An antibody at this site on human serine protease inhibitor Kazal-type 9 faces a mixed chemical problem. Aromatic rings and a methionine, which favor burial, lie among histidines and lysines, which need water or polar partners, on a surface built from strands, loops and a helix.

Target sequence: IECAKQTKQMVDCSHYKKLPPGQQRFCHHMYDPICGSDGKTYKNDCFFCSKVKKTDGTLKFVHFGKC

Starting antibody Fv: VH: EVQLVESGGGLVQPGGSLRLSCAASGFTFSSFSMNWVRQAPGKGLEWVGEILVKKFSYTTHYAESVKGRFTISRDDSKNSLYLQMNSLKTEDTAVYYCARRPLVAVESDSDELGKAPWGQGTTVTVSS VL: DIVMTQTPLSLSVTPGQPASISCKSSQSLLEGFDFNFLNWVLQKPGQSPQRLIYEASKRDSGVPDRFSGSGSGTDFTLKISRVEAEDVGVYYCMQDYALITFGQGTKLEIK

Folding the sequences together gives this model.
């Protein structure tokens, strides 16, 4: 019997800053998906964290992987 | 002007090895992930693999058909992408293209960063 | 791996008439920012491939506006409103949502 591992895995968006008006962020195509609290799958942390900052933290991390 | 030029193709026997190069110019090579794509005679396009940038530790990914036999590398100081092909099979016969992968603009409708240029290709023939 | 299925595989069109190519993916290509990571690539006879459309509907630089892309999720379409002789070649859909995969190609000919 494998012991159940209760690990909190979180995406750290602290390195992403809210952009000034009129500026944009560029993301790489790396596929490492994240499920957001809005029920949408984000392609990687750059996409997810960009949306977190754009929504002023309303969007929350649910789990790694597709929704 | 953005250019990608492949070289190193040729005739090789099954089980042999060959190293392809792709010389990049006209853009900041180190900022972009790169792809290899191939096309067998009379067939469609097939993705071979990719190499990411230094920020992602130059991570590579490969199509299942080449995994374990092909190795992608890059030298950012020489603006060069490489494909080391080992244990070649006749089904590896193809024109090999290098291609730049653009960056995605998020938070706006503006254009992506960088065009998606392809090289002219280099021909690899694996034959007995 | 995401399988890309194109229809038709061959298309013969009278000059000046419209053409339409369908591409279906085995998984959704829709990303949380509402991008659809679907591309259309043209390979003209004797030439290297060139991208026409990215993000399902955005034309690449220098691509005539008679080319348009549409669709979302798993179903995508490339349309050419008025086919010209220079449009002959093989059209591929290609997804870059995950590890890149191509459709089988659609050969466009003038009749």
């Amino acid at each position: 019997i494998e012991c159940a591992k209760q690990t909190k895995q979180m995406v750290d968006c602290s390195h992403y800053k809210k952009l000034p008006p009129g500026q944009q962020r560029f993301c790489h195509h790396m596929y490492d998906p994240i499920c957001g609290s809005d029920g949408k799958t984000y392609k990687n942390d750059c996409f997810f964290c960009s949306k977190v900052k754009k929504t002023d933290g309303t969007l929350k991390f649910v789990h790694f992987g597709k929704c | 002007e953005v250019q990608l030029v492949e070289s190193g193709g040729g005739l090789v026997q099954p089980g042999g090895s060959l190293r392809l190069s792709c010389a990049a110019s006209g853009f900041t090579f180190s900022s972009f992930s790169m792809n290899w794509v191939r096309q067998a005679p009379g067939k469609g396009l097939e993705w071979v693999g990719e190499i990411l940038v230094k920020k992602f530790s130059y991570t590579t990914h490969y199509a299942e058909s080449v995994k374990g036999r092909f190795t992608i590398s890059r030298d950012d100081s020489k603006n060069s992408l490489y494909l080391q092909m080992n244990s070649l099979k006749t089904e590896d016969t193809a024109v090999y293209y290098c291609a730049r992968r653009p960056l995605v603009a998020v938070e706006s409708d503006s254009d992506e960063l960088g065009k998606a240029p392809w090289g002219q290709g280099t021909t690899v023939t694996v034959s007995s | 791996d995401i399988v890309m299925t194109q229809t038709p595989l061959s298309l013969s069109v009278t000059p000046g008439q419209p053409a339409s190519i369908s591409c279906k993916s085995s998984q959704s290509l829709l990303e949380g920012f509402d991008f659809n990571f679907l591309n259309w690539v043209l390979q003209k006879p004797g030439q290297s491939p060139q991208r026409l459309i990215y993000e399902a509907s955005k034309r690449d630089s220098g691509v005539p506006d008679r080319f348009s892309g549409s669709g979302s999720g798993t179903d995508f379409t490339l349309k050419i409103s008025r086919v010209e002789a220079e449009d002959v070649g093989v059209y591929y859909c290609m997804q870059d949502y995950a590890l890149i995969t191509f459709g089988q190609g659609t050969k466009l000919e003038i009749k």

Binder residues carry the prefix H: (heavy chain) or L: (light chain), and target residues have none. Numbering is sequential along each chain. All structures and binding outcomes here are computed predictions, untested by experiment. Each design is made from the running best, initially the starting Fv, and compared with it.

The design L:p.Tyr97Leu is expected to be a weaker binder. In CDR-L3, L:Tyr97 rests against Tyr31 and hydrogen-bonds through its backbone to Lys43. Leucine keeps both interactions and adds packing against Lys43, so the local contacts do not explain the decline. Hydrogen bonds appear elsewhere, but the neighboring L:Asp96 loses its hold on His29, which may contribute. Tyrosine stays.

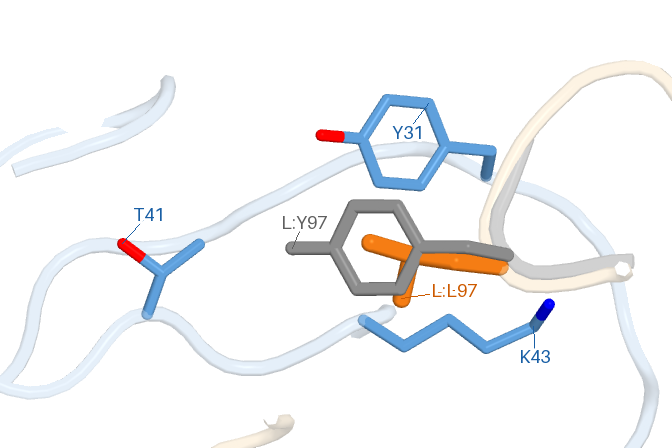
L:p.Tyr97Leu is shown with the old side chain in gray, the new one in orange, and target residues Tyr31, Thr41 and Lys43 in blue. Only one of the repeated predictions is pictured each time, with dashes for its possible hydrogen bonds; only those that persist from model to model count as bonds in the text.

With H:p.Phe56Asn, computed binding goes down sharply. The phenylalanine in CDR-H2 lies across His28 and Met30, whereas the asparagine variant cannot be placed reliably on the target. A small polar amide is probably a poor substitute for the nonpolar surface covering these residues, and the mutation is dropped.

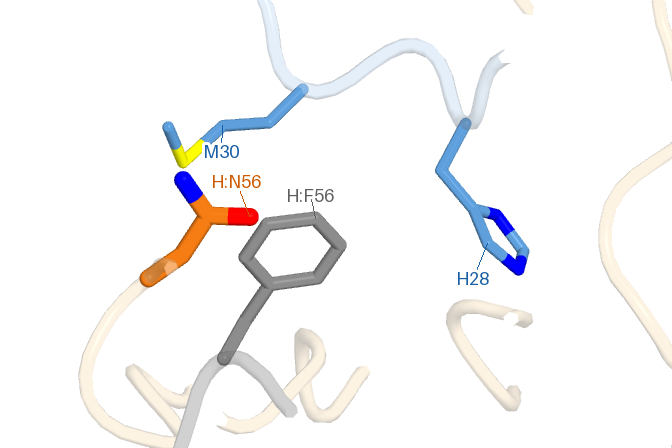
H:p.Phe56Asn is shown beside target residues His28 and Met30.

L:p.Tyr97Asp leaves computed binding about the same. Aspartate gives up the packing against Tyr31 but retains the backbone hydrogen bond to Lys43. This suggests that the aromatic ring is dispensable, although a negative charge near the lysine might be compensating for its loss. The running best is unchanged.

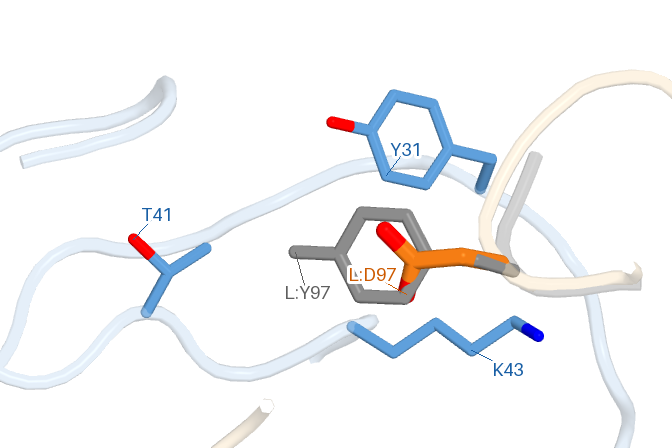
L:p.Tyr97Asp appears with target residues Tyr31, Thr41 and Lys43.

H:p.Arg101Gln is expected to give a stronger binder. The CDR-H3 arginine contacts His29 but holds its positive charge close to that of Lys43. Neutral glutamine only grazes His29, while the adjacent H:Pro102 comes into contact with it. Relief of charge repulsion is the likely benefit, and this design becomes the running best.

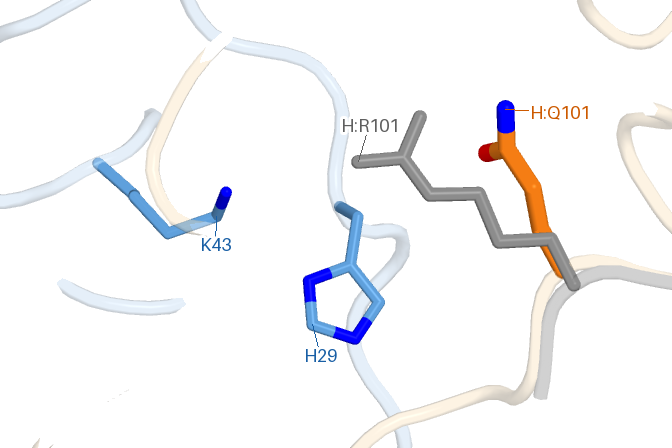
H:p.Arg101Gln is drawn with target residues His29 and Lys43.

For H:p.Asp111Asn + L:p.Phe35Ile, computed binding goes up slightly. In CDR-H3, the aspartate brushes Gln24 and Phe26, and the asparagine only Phe26. In CDR-L1, isoleucine makes much less contact with Phe47 than phenylalanine does. The gain may therefore be indirect: H:Glu107 now meets Leu19, and hydrogen bonds join H:Ser110 to Gln24 and the L:Gly32 backbone to Lys51. Neither mutation can be credited alone, and both are carried forward.

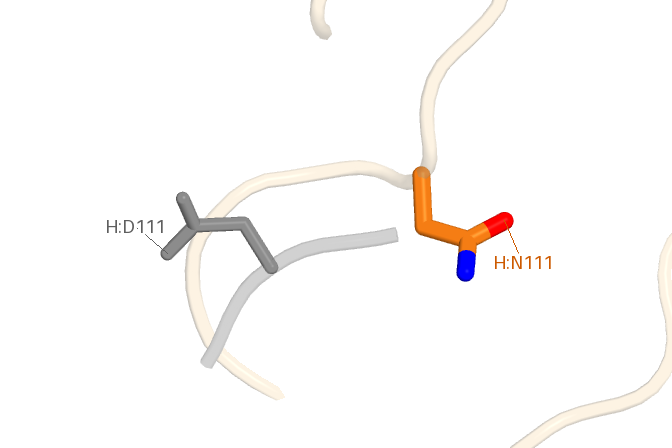
H:p.Asp111Asn is shown with the old binder overlaid on the new pose and no target residue near enough to draw.

L:p.Glu31Trp + L:p.Gly32Trp is expected to be a far weaker binder. In the running best, L:Glu31 of CDR-L1 fits against Tyr42, Lys43 and Phe47 and hydrogen-bonds to the Lys43 backbone. The backbone of L:Gly32 bonds to Lys51 and to the main chain of Thr41. The double mutant yields no trustworthy complex, plausibly because adjacent indoles crowd this closely fitted loop, and it is set aside.

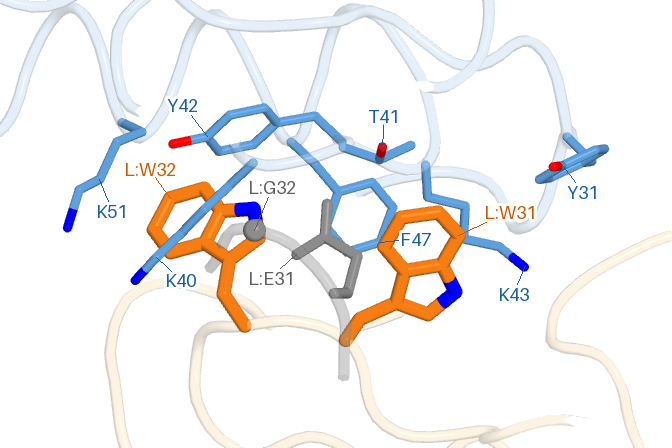
L:p.Glu31Trp + L:p.Gly32Trp is shown among target residues including Thr41, Tyr42, Lys43, Phe47 and Lys51.

Computed binding holds steady with H:p.Phe56Ile. Isoleucine covers His28 and Met30 as phenylalanine does. Taken with the asparagine result, this suggests that the position needs hydrophobic bulk, which need not be aromatic. The running best keeps phenylalanine.

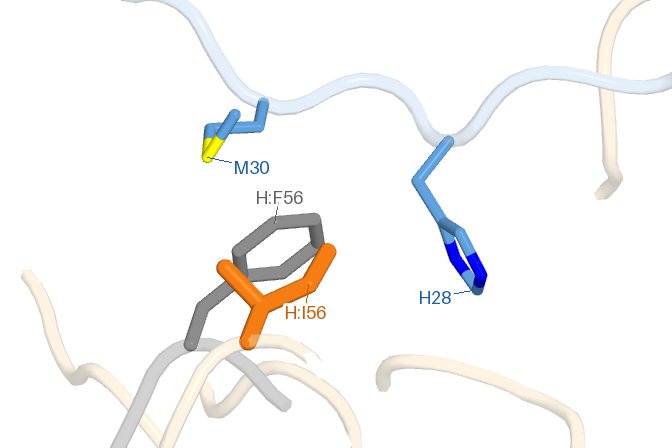
H:p.Phe56Ile appears beside target residues His28 and Met30.

With H:p.Asn111Leu + L:p.Gly32Trp, computed binding goes down steeply. The leucine, like the asparagine, stays at the fringe of the interface. Tryptophan trades the glycine's backbone hydrogen bonds for packing against Tyr42, Ser50 and Lys51, while L:Phe33 leaves Phe47, Ser50 and Lys51 for Lys40. Displacement of this neighbor from the target helix is a plausible cause, though the tryptophan is not tested alone. Neither mutation is kept.

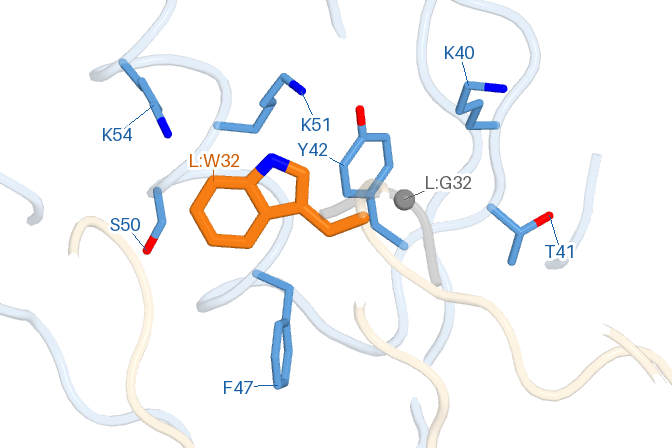
L:p.Gly32Trp is drawn with target residues Lys40, Thr41, Tyr42, Phe47, Ser50, Lys51 and Lys54.

H:p.Asp109Glu makes little difference to computed binding. The CDR-H3 aspartate has no consistent partner, whereas glutamate bonds to Gln24 through its backbone. H:Ser108 also reaches Gln24, but H:Ser110 loses its hydrogen bond there. The loop appears simply to exchange contacts around one target residue, and the running best stands.

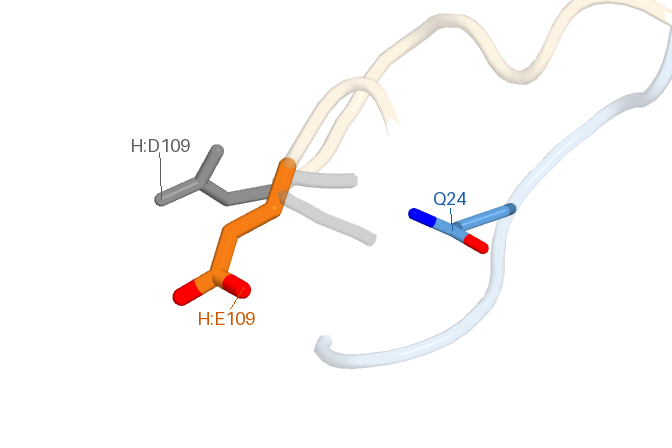
H:p.Asp109Glu is shown next to target residue Gln24.

A weaker binder is expected from H:p.Ser110Pro + L:p.Tyr97Glu. Proline removes the serine's hydrogen bond to Gln24, and glutamate loses Tyr31 while keeping the backbone bond to Lys43. Elsewhere, H:Val106 parts from Cys27, and L:Asp34 gains a salt bridge to Lys51. Since aspartate is tolerated in place of L:Tyr97, a proline constraint on CDR-H3 may be involved, but the effects cannot be separated. Both mutations are dropped.

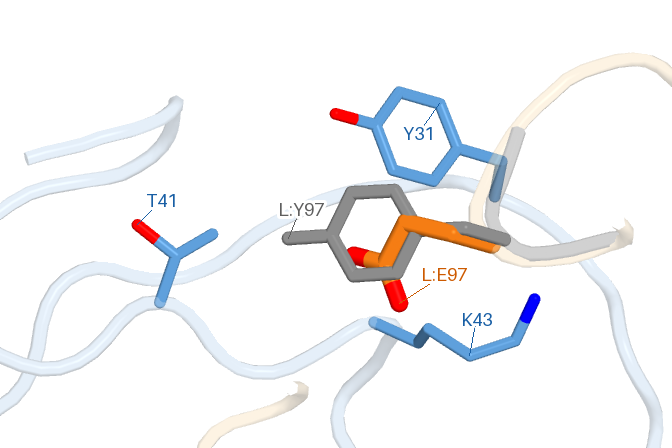
L:p.Tyr97Glu appears with target residues Tyr31, Thr41 and Lys43.

L:p.Gly32Pro is expected to bind about as well as the running best. Proline, which lacks an amide hydrogen, makes neither of the glycine's bonds to Thr41 and Lys51 and instead nestles against Lys40, Thr41 and Tyr42. Packing by a compact residue apparently offsets the lost bonds. Glycine is retained.

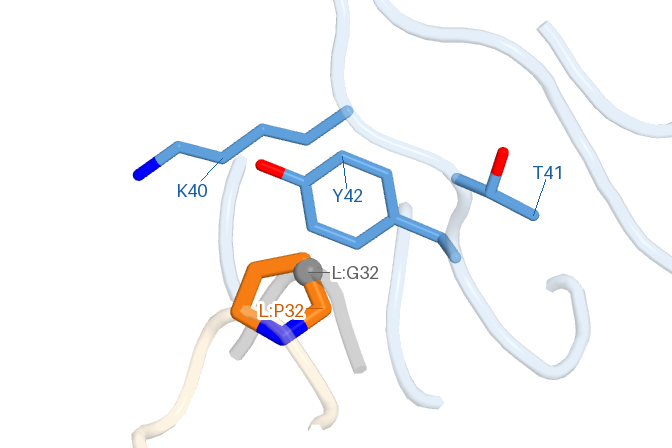
L:p.Gly32Pro is drawn beside target residues Lys40, Thr41 and Tyr42.

Computed binding goes up a little with L:p.Phe33Leu. The CDR-L1 phenylalanine lies along the helix at Phe47, Ser50, Lys51 and Lys54. Leucine keeps Phe47 and Lys51, releases the others and picks up Tyr42. The smaller, branched side chain may fit better between the target's aromatic rings, even though L:Gly32 loses its bond to Lys51. This design becomes the running best.

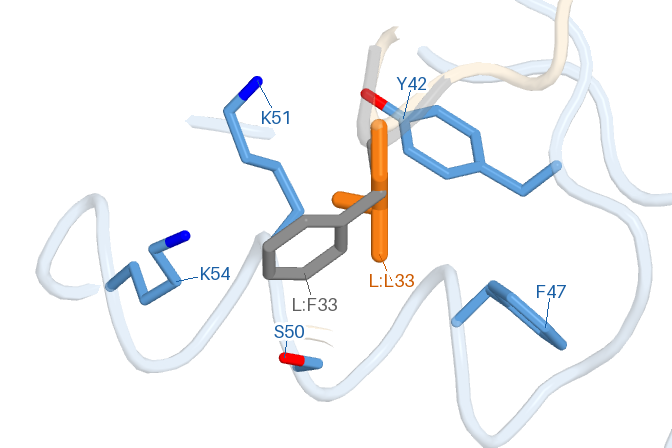
L:p.Phe33Leu is shown with target residues Tyr42, Phe47, Ser50, Lys51 and Lys54.

H:p.Ala105Pro + L:p.Glu31Asp leaves computed binding essentially level. Proline preserves the CDR-H3 alanine's contact with Phe26 and adds Gln24. The shorter aspartate no longer packs against Lys43, but keeps the bond to its backbone and the contacts with Tyr42 and Phe47. New backbone bonds to Gln24 and Lys51 may balance losses such as that between H:Leu113 and Phe26. The pair is not adopted.

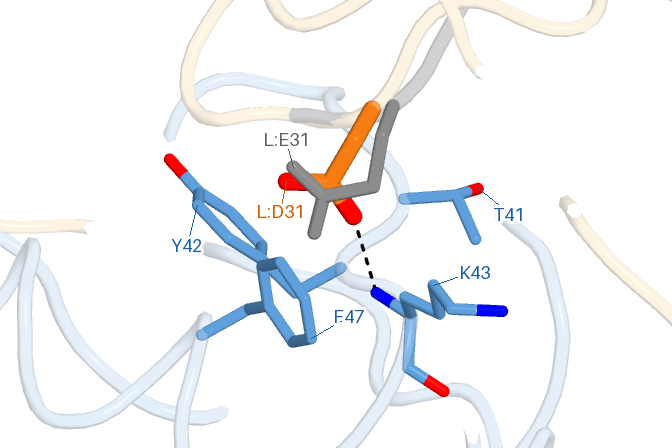
L:p.Glu31Asp appears among target residues Thr41, Tyr42, Lys43 and Phe47.

The design H:p.Ser108Gly + L:p.Ala98Glu is expected to be a slightly stronger binder. The serine has no stable contact, and glycine only skims Gln23 and Gln24. In CDR-L3, glutamate leans on Tyr31 as alanine does. The clearer changes lie elsewhere: H:Glu107 gains a main-chain hydrogen bond with Arg25 and contact with Lys54, and H:Gln101 settles against His29. Glycine may let CDR-H3 adjust, and glutamate may suit the basic target, but their shares are unresolved. Both enter the running best.

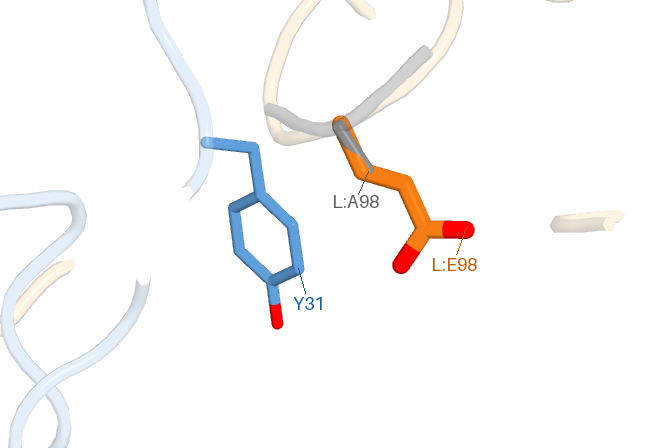
L:p.Ala98Glu is drawn next to target residue Tyr31.

With H:p.Val104Lys + L:p.Leu33Val, computed binding goes down by a wide margin. H:Val104 in CDR-H3 pairs with the Cys27 backbone and sits against His29 and Phe47, while L:Leu33 also contacts Phe47. No dependable pose emerges for the mutant. Burying a lysine in this patch is probably costly, although shortening the leucine could also contribute. The design is discarded.

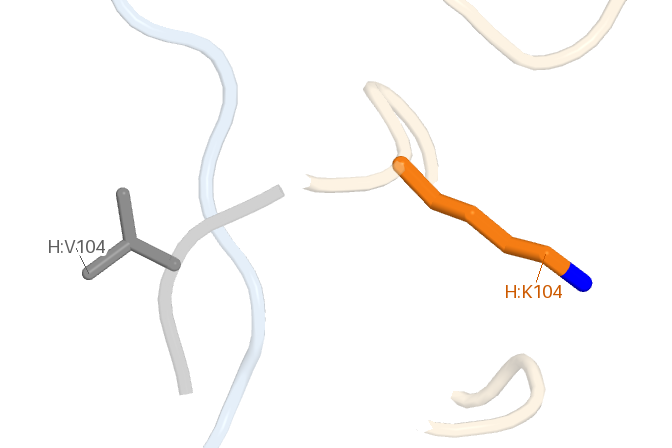
H:p.Val104Lys is shown with the old binder overlaid on the new pose and no target residue near enough to draw.

H:p.Leu113Lys + L:p.Tyr97Val is expected to give a weaker binder. Lysine maintains the CDR-H3 leucine's contact with Phe26 but brings positive charge toward a basic target. Valine keeps the backbone bond to Lys43 and loses the packing against Tyr31 and Lys43. Other CDR-H3 residues gain contacts with Ser50 and lose some with His29 and Lys54. Either mutation could be responsible, and neither is kept.

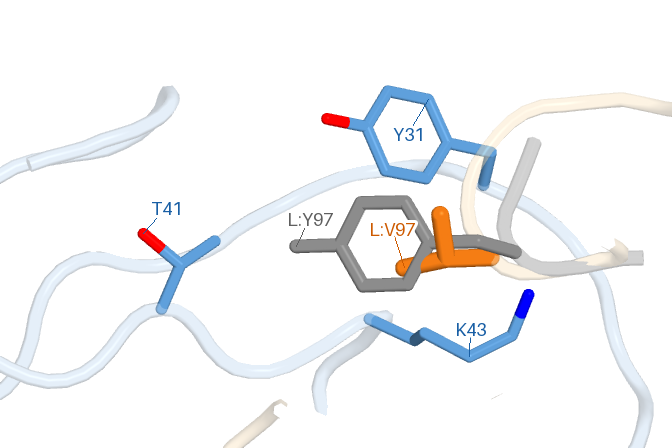
L:p.Tyr97Val appears with target residues Tyr31, Thr41 and Lys43.

The best design overall is H:p.Arg101Gln + H:p.Ser108Gly + H:p.Asp111Asn + L:p.Phe33Leu + L:p.Phe35Ile + L:p.Ala98Glu. It is expected to be a far stronger binder than the starting Fv, and its interface is predicted with confidence.

Its sequence: VH: EVQLVESGGGLVQPGGSLRLSCAASGFTFSSFSMNWVRQAPGKGLEWVGEILVKKFSYTTHYAESVKGRFTISRDDSKNSLYLQMNSLKTEDTAVYYCARQPLVAVEGDSNELGKAPWGQGTTVTVSS VL: DIVMTQTPLSLSVTPGQPASISCKSSQSLLEGLDINFLNWVLQKPGQSPQRLIYEASKRDSGVPDRFSGSGSGTDFTLKISRVEAEDVGVYYCMQDYELITFGQGTKLEIK

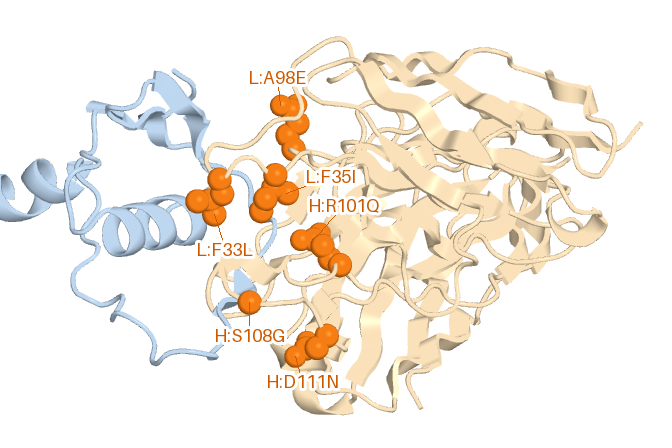
The whole complex is shown with the target in pale blue, the binder in pale orange, and side chains that differ from the start as orange spheres.

The predictions favor a binder whose CDR-H3 pairs backbone to backbone with the target strand at Arg25 and Cys27, through H:Val104, H:Val106 and H:Glu107, the last also forming a salt bridge with Arg25. Nonpolar side chains surround this pairing: H:Leu103, H:Ala105 and H:Leu113 cover Phe26, and phenylalanine or isoleucine at H:56 covers His28 and Met30. The valines share Phe47 with L:Phe37 and with L:33, where leucine is slightly preferred to phenylalanine.

Near the target's lysines, the predictions favor neutral or acidic partners: glutamine over arginine at H:101, an acid at L:31 to engage the Lys43 backbone, and L:Asp34 opposite Lys40. L:32 accommodates compact glycine or proline, and L:97 accepts tyrosine or aspartate better than leucine. The roles of unmutated positions rest on modelled contacts alone. The clearest things to avoid are positive charge beside Lys43 and a small polar residue at H:56. Tryptophan at L:32 and lysine at H:104 also look unfavorable, although that evidence comes only from paired mutations.